The target was the bacterial 2-iminobutanoate/2-iminopropanoate deaminase.

Target sequence: MKKTDTKNAPAAIGPYSQAVEANGFLFTSGQIPLSPKTMQIVEGGIEAQTEQVIQNLREVLAESHISFEQTVKTTCYLANIDDFEKFNRIYEKYFTEKPARSCISVKALPENVLCEIDLVATLA

Starting nanobody, numbered sequentially along its chain: EVQLVESGGGLVQPGRSLTLSCAASGFTIDGYFMTWYRQAPGKQRELVAFIYEDQIRYADSVKGRFTISRDNAKNSIYLQMNSLRPEDTALYYCAAAPVKFNRLSSSGYYWGQGTQVTVSS

A model of the two together, with the target as the first chain:
Amino acid sequence: MKKTDTKNAPAAIGPYSQAVEANGFLFTSGQIPLSPKTMQIVEGGIEAQTEQVIQNLREVLAESHISFEQTVKTTCYLANIDDFEKFNRIYEKYFTEKPARSCISVKALPENVLCEIDLVATLA
Amino acid sequence: EVQLVESGGGLVQPGRSLTLSCAASGFTIDGYFMTWYRQAPGKQRELVAFIYEDQIRYADSVKGRFTISRDNAKNSIYLQMNSLRPEDTALYYCAAAPVKFNRLSSSGYYWGQGTQVTVSS
């Protein structure tokens, strides 16, 4: 299994990889709105945070030479379900192929961020 | 009381070397995400290098020229800066952040006051 480690996305700080390639699929760890250039959570609300999460995912996919068009499943975590429409407005600009999706709110996210996304993509 | 104190900055000619030091007190740097940042006049603060456990990473602009290191016994980190260029002129800051839940905690950063590095031909 190939493990992703790109400096263009936030470094994995723990017992996980940014992503793992296995059996023709790419499985990413969850991305939070941490800037890889500063290693700090970006300023702004749900819209700015969603943009950064998606850019982090883009860089992880780029390391495997794929784009969001190869995404088959996303899992989206919100700190507050009331952010869904604002989150979705950003999300829909990037996930235009309409992959399978789960989107839920949770009790807490790491560092009190507003959103986190992981995904599965096909390498074929 | 938590403190980070940078030292070793100064005025140097292009192509020369400097070593910056950052001594921590009030906490043990082992287990912290330790970072050098810099800020040039009129620019945003940028990450130069970080060290966390066995992970080290550098900004592209300094890769191959700068080396970050850690000495847990002296509770300090260092930045060896070789082949200095005028564009390396900046105020250099040491920063420390706790890692919680295997994630970087942005709400707990400790910052030093900075040490000035000026590279002038």

Every structure and outcome described here was predicted by computation, and none was measured experimentally.

The first mutant, R103K/L104N/S105M, changed three consecutive residues in the binder's CDR3. Their original contacts were unknown, because the starting design could not be placed reliably on the target. The combination was computed to be unfavorable, and the start remained the parent sequence. The mutant had no dependable pose either, so contacts could not explain the decline.

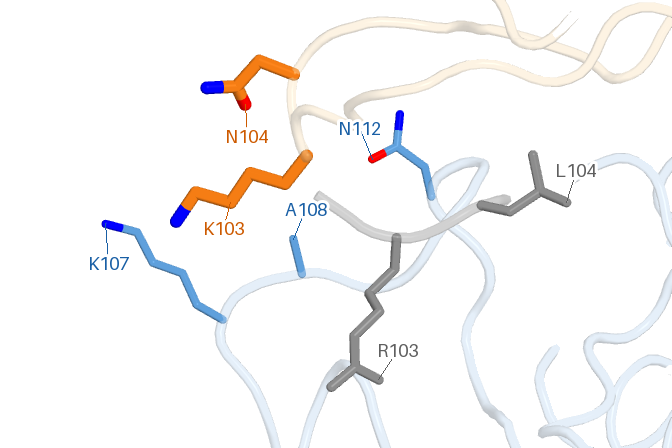
R103K/L104N near target Lys107, Ala108 and Asn112, with the old binder laid onto the new pose, old side chains in gray, new ones in orange and target residues in blue. Dashes in these pictures mark polar contacts in a single prediction; a bond that most other predictions lack is treated as absent in the text.

N102G/S105Y removed one side chain from the same unplaced loop and added an aromatic ring. This pair was computed to be favorable and was carried forward. A pose now emerged, with binder Gly102 grazing target Ile13, Gly14, Pro15 and Tyr16, and binder Tyr105 just reaching target Glu111. Glycine may have let CDR3 approach the target loop more closely, although neither edit was tested alone.

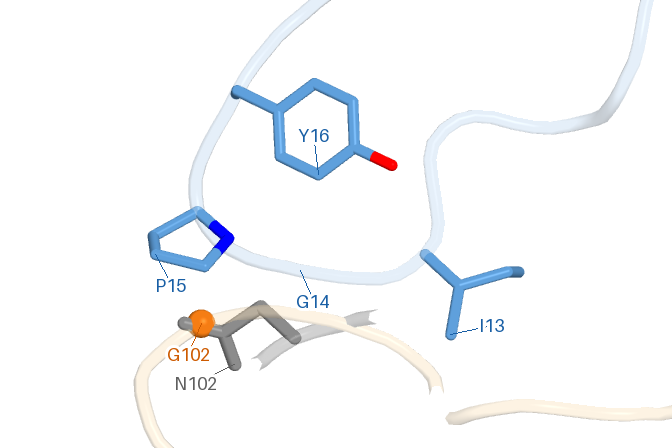
N102G beside target Ile13, Gly14, Pro15 and Tyr16.

G102A added a methyl group where the binder's glycine skimmed the target loop from Ile13 to Tyr16. It was computed to be strongly unfavorable, so glycine stayed. The binder could no longer be positioned with confidence. Such a large effect from so small an edit suggested that the site had no room for a side chain, or needed a backbone conformation that glycine adopts most easily.

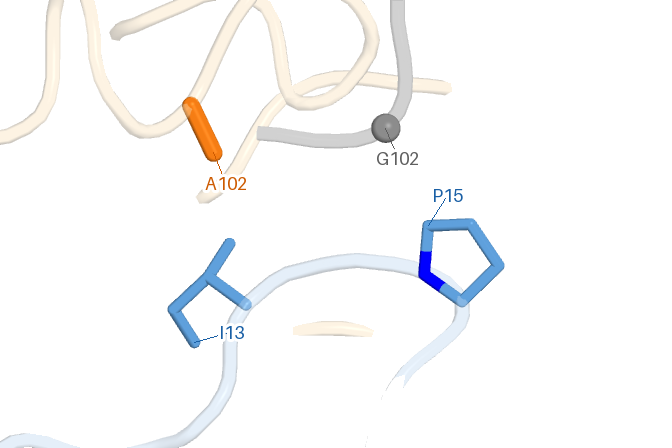
G102A laid onto the earlier design's pose, with target Ile13 and Pro15.

V99I enlarged a CDR3 side chain that rested against target Ile13. The edit was computed to be favorable and entered the parent sequence. Ile99 itself made only faint contact with that residue, but binder Leu104 gained a backbone-to-backbone hydrogen bond with it, and binder Tyr105 settled against target Glu111. The benefit therefore seemed indirect, perhaps a change in how the loop was seated.

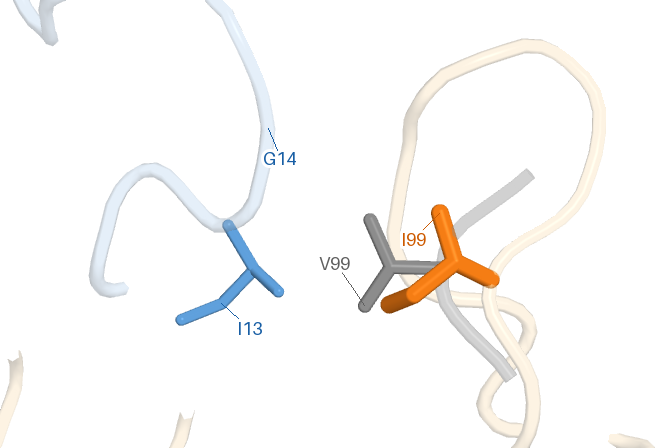
V99I next to target Ile13 and Gly14.

G108T/Y109R altered the far end of CDR3, where Gly108 had no lasting target contact and Tyr109 lay against target Gln40 while hydrogen bonding to the backbone of target Met39. The computed effect was about neutral, and the edits were not kept. Binder Arg109 preserved the hydrogen bond without the packing. Elsewhere, binder Tyr105 gained contact with target Pro110, while binder Arg57 lost its hold on target Thr6 and Lys7. These gains and losses may have cancelled.

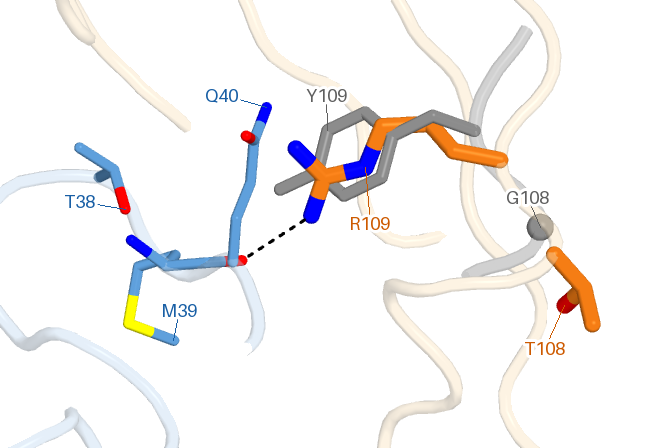
G108T/Y109R with target Thr38, Met39 and Gln40.

I29V/R57Q/Y58W combined one CDR1 edit with two in CDR2. Of the old residues, only Arg57 steadily engaged the target, forming a salt bridge to its Asp5, hydrogen bonding to its backbone at Thr6, Lys7 and Ala9, and leaning on its Lys7 and Ala11. Computed to be favorable, this mutant became the parent sequence. Binder Gln57 retained only the packing against target Lys7, and binder Trp58 made a backbone hydrogen bond to that lysine, which also no longer lay close to binder Lys63. Less positive charge around target Lys7 may have outweighed the lost polar contacts, but no single edit could be credited.

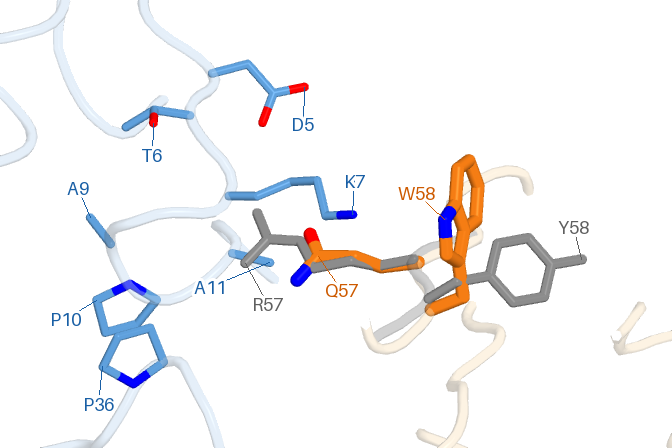
R57Q/Y58W among target Asp5, Thr6, Lys7, Ala9 and Ala11.

S106M replaced a CDR3 serine that hydrogen bonded to target Glu111 through both backbone and side chain. The substitution was computed to be unfavorable and was dropped. Methionine kept the backbone bond and reached target Leu34, Ile41 and Glu111, but the hydroxyl bond was gone and binder Tyr109 no longer rested on target Gln40. The long side chain probably found hydrophobic surface at the cost of disturbing its neighbors.

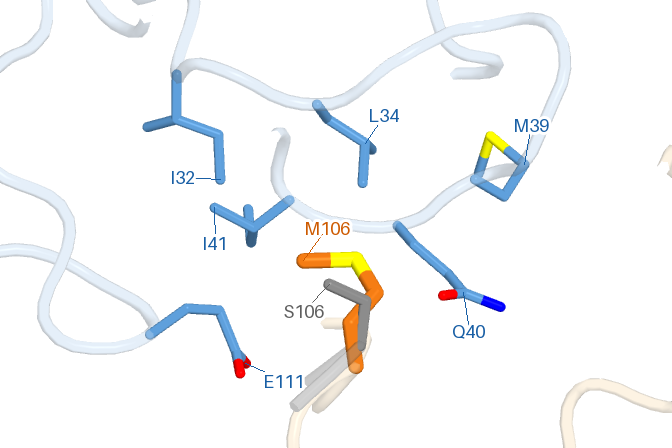
S106M surrounded by target Leu34, Gln40, Ile41 and Glu111.

Y52F/W58E/Y105H changed three aromatic binder residues: Tyr52, which sat against target Ile13, Trp58, with its backbone bond to target Lys7, and Tyr105, which lay along target Glu111. Together the edits were computed to be unfavorable, leaving the parent sequence unchanged. Binder Phe52 held its contact, whereas Glu58 made no steady one and His105 only brushed the target glutamate. Binder Lys63 also came near target Lys7 again. The contacts pointed toward positions 58 and 105 without separating them.

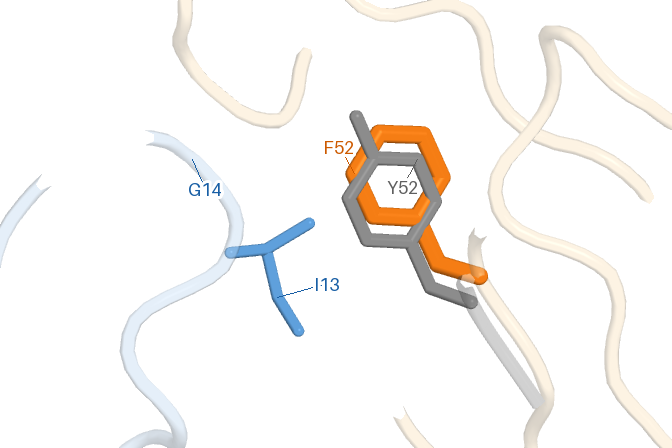
Y52F beside target Ile13 and Gly14.

In F33T/F50Y/W58V, the residues replaced were CDR1 Phe33, which touched target Ile13 and Met39, CDR2 Phe50, which covered target Ala11 and Ile13, and Trp58, bonded to target Lys7. The result was computed to be highly unfavorable, and the mutant was discarded. No reliable pose remained. Removing one ring and adding a hydroxyl to another plausibly spoiled the hydrophobic surroundings of target Ile13, though W58V could also have contributed.

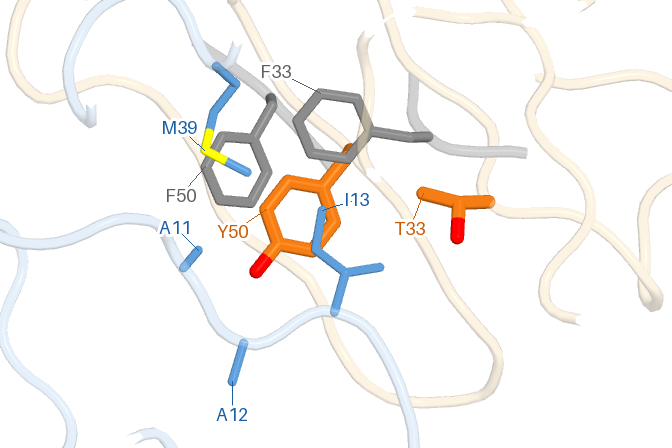
F33T/F50Y with target Ala11, Ala12, Ile13 and Met39.

Y52W/R103L enlarged the CDR2 ring lying on target Ile13 and replaced the CDR3 arginine lying on target Pro110. This pair was computed to be strongly unfavorable and was not retained. Binder Trp52 spread across target Ile13 and Gly14, while binder Leu103 left the proline and made only glancing contact with target Ile13 and Tyr16. Either the indole's bulk or the loss of arginine's reach and charge could have been responsible.

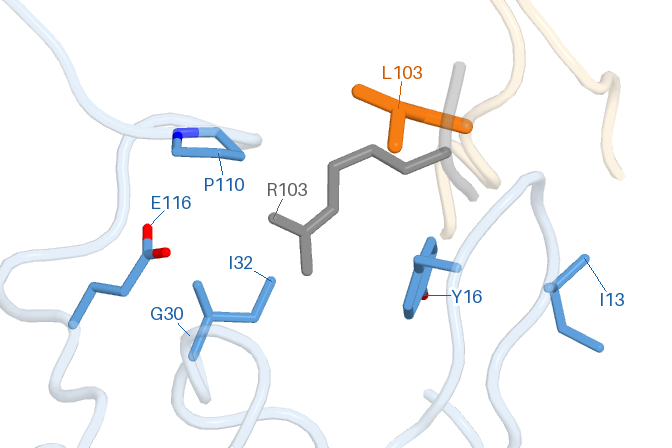
R103L amid target Ile13, Tyr16, Pro110 and Glu116.

R103V/L104V put two β-branched residues into CDR3. In the parent sequence, Arg103 contacted target Pro110, and Leu104 met target Ile13 through both packing and a bond between backbones. The mutant was computed to be unfavorable by a wide margin and was set aside. Both valines kept the packing partners, and new contacts appeared, including a backbone hydrogen bond from binder Gly102 to target Tyr16. However, the backbone bond to target Ile13 disappeared, as did the bond from binder Tyr109 to target Met39. Adjacent valines may have reshaped the loop, and the missing positive charge may also have mattered.

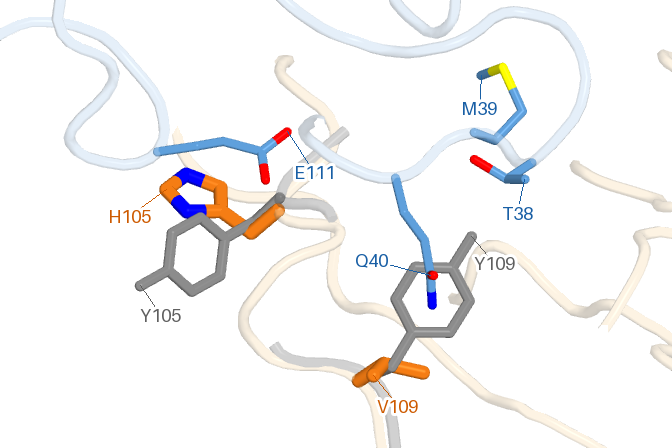
R103V/L104V with target Ile13, Tyr16, Met39 and Pro110.

Y105H/Y109V exchanged two CDR3 tyrosines, the first resting on target Glu111 and the second engaging target Met39 and Gln40. The outcome was computed to be unfavorable, so both tyrosines stayed. Binder His105 scarcely reached the glutamate, Val109 had no persistent partner, and binder Ser107 lost a hydrogen bond to target Glu111. Weaker support around that glutamate was a plausible cause, though the two edits were not separated.

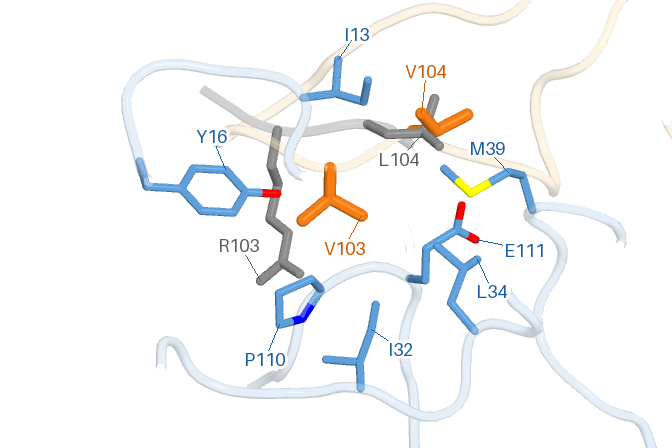
Y105H/Y109V near target Thr38, Met39, Gln40 and Glu111.

S107D changed a CDR3 serine whose backbone and hydroxyl both hydrogen bonded to target Glu111. This single edit was computed to be unfavorable and was rejected. Aspartate lost those bonds and placed its negative charge beside the glutamate's. Repulsion and lost hydrogen bonding likely outweighed the closer packing that binder Ile99 gained on target Ile13.

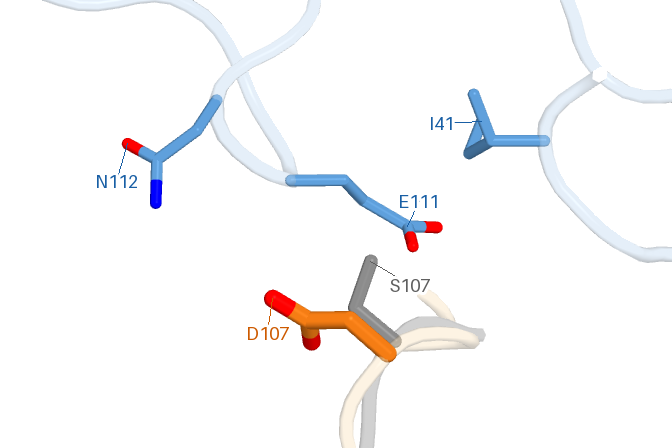
S107D with target Ile41, Glu111 and Asn112.

S106V/Y109A replaced the other binder serine bonded to target Glu111, along with the tyrosine at target Met39 and Gln40. The pair was computed to be favorable and became the new parent sequence. Binder Val106 kept the backbone bond to the glutamate and nestled against target Leu34. Ala109 made no steady contact, but the binder's framework Tyr37 now hydrogen bonded to target Gln40. A compact hydrophobic residue may have fitted where methionine was too long, with the framework making up for the missing ring. Neither edit's share was isolated.

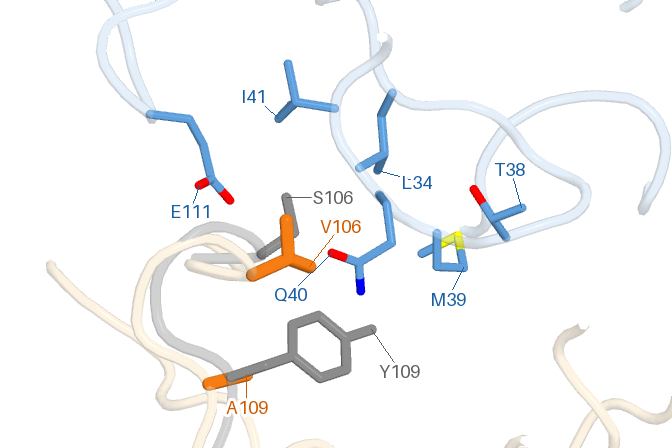
S106V/Y109A with target Leu34, Met39, Gln40 and Glu111.

W58Y restored the original CDR2 tyrosine in place of the tryptophan whose backbone bonded to target Lys7. The reversion was computed to be essentially neutral, and tryptophan was retained. Tyr58 lacked the bond, and binder Lys63 again approached target Lys7. Neither feature thus seemed decisive alone, which cast doubt on Y58W as the source of the earlier gain from I29V/R57Q/Y58W.

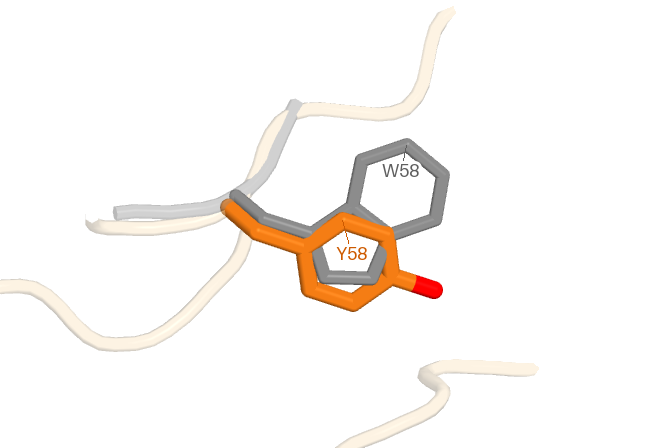
W58Y, with no target residue near enough to be drawn.

Y52F, now by itself, removed the hydroxyl from the CDR2 ring against target Ile13. It was computed to make little difference, and the parent sequence kept tyrosine. Phenylalanine touched the same residue, suggesting that the ring did the work. It also suggested that the earlier Y52F/W58E/Y105H mutant had suffered from one or both of its other edits.

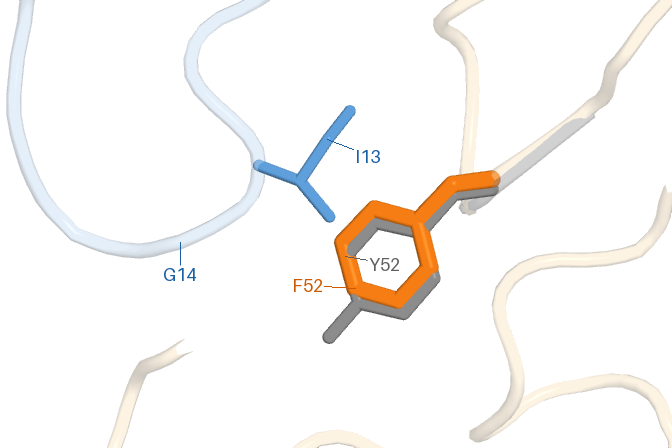
Y52F alongside target Ile13 and Gly14.

F50L/S107N altered the CDR2 phenylalanine covering target Ala11 and Ile13 and the CDR3 serine bonded to target Glu111. These edits were computed to be very unfavorable and were not adopted. Binder Leu50 lost steady contact with the target. Binder Asn107 kept its backbone bond, but its side chain bonded to the glutamate's backbone instead of the carboxylate. Leucine probably could not fill the ring's place, although the altered hydrogen bonding may have shared the blame.

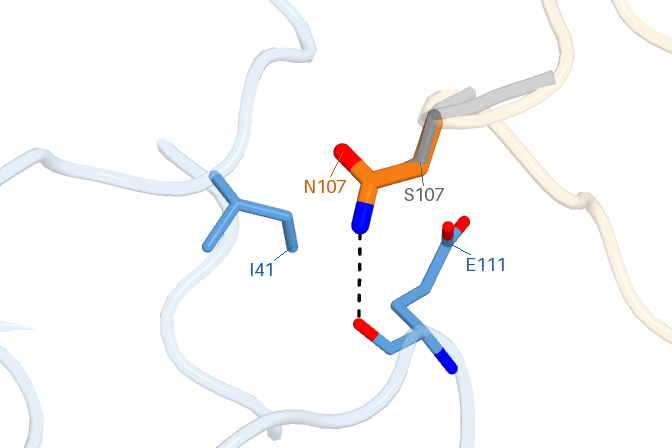
S107N beside target Ile41 and Glu111.

Y105S/V106T introduced small hydroxyl side chains where binder Tyr105 lay on target Glu111 and binder Val106 touched target Leu34 while bonding through its backbone to the glutamate. The mutant was computed to be unfavorable, and the parent sequence stood. Ser105 hardly met the glutamate, and Thr106 added a hydrogen bond to it but gave up the leucine. The extra polar contact apparently did not repay the packing lost at the two positions.

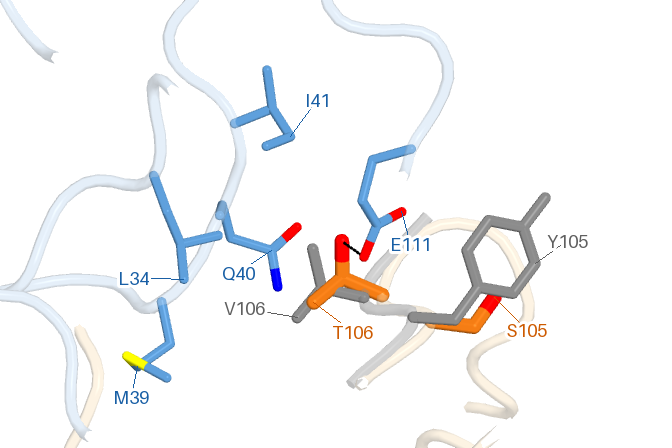
Y105S/V106T with target Leu34, Ile41 and Glu111.

The best design overall carried I29V/R57Q/Y58W/V99I/N102G/S105Y/S106V/Y109A. It was computed to be far more favorable than the start and had a confidently predicted interface.

Final sequence: EVQLVESGGGLVQPGRSLTLSCAASGFTVDGYFMTWYRQAPGKQRELVAFIYEDQIQWADSVKGRFTISRDNAKNSIYLQMNSLRPEDTALYYCAAAPIKFGRLYVSGAYWGQGTQVTVSS

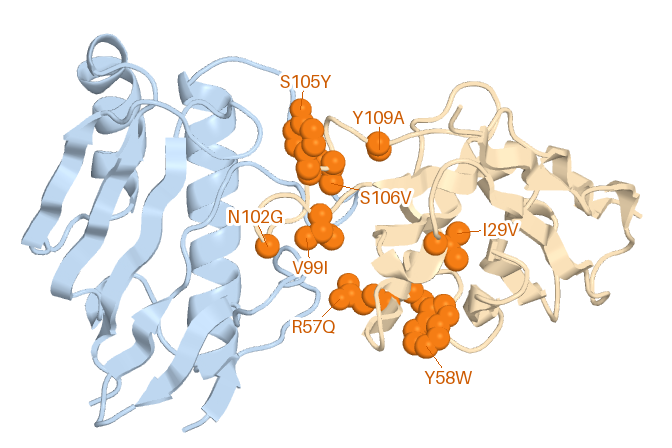
The whole final complex, with the target in pale blue, the binder in pale orange and side chains that differ from the start as orange spheres.

The predictions favored a binder that surrounded target Ile13 with hydrophobic side chains, here Phe33, Phe50, Tyr52 and Leu104, with phenylalanine serving equally at position 52. Single edits supported glycine at binder position 102, beside the same target loop, and isoleucine over valine at 99. Around target Glu111, the preferred binder residues were a large ring at 105, a compact hydrophobic side chain at 106 that reached target Leu34, and a small neutral hydrogen bond donor at 107. Binder Arg103 lay on target Pro110 and, in the final model, formed a salt bridge with target Glu116.

The binder's framework and CDR2 completed the modelled interface. Its Tyr37 and Leu47 met the target stretch from Thr38 to Gln40, its Gln55 bonded to the backbone of target Ala12, and its Gln57, Trp58 and Asp60 gathered around target Lys7, the aspartate forming a salt bridge. Binder positions 58 and 109 tolerated some change.

The clearest things to avoid, according to the predictions, were even a methyl group at binder position 102, a long side chain at 106 and a negative charge at 107. Every mutant that replaced binder Phe33, Phe50, Arg103, Leu104 or Tyr105 was also computed to be unfavorable, although those edits always came with others, so their individual costs remained uncertain.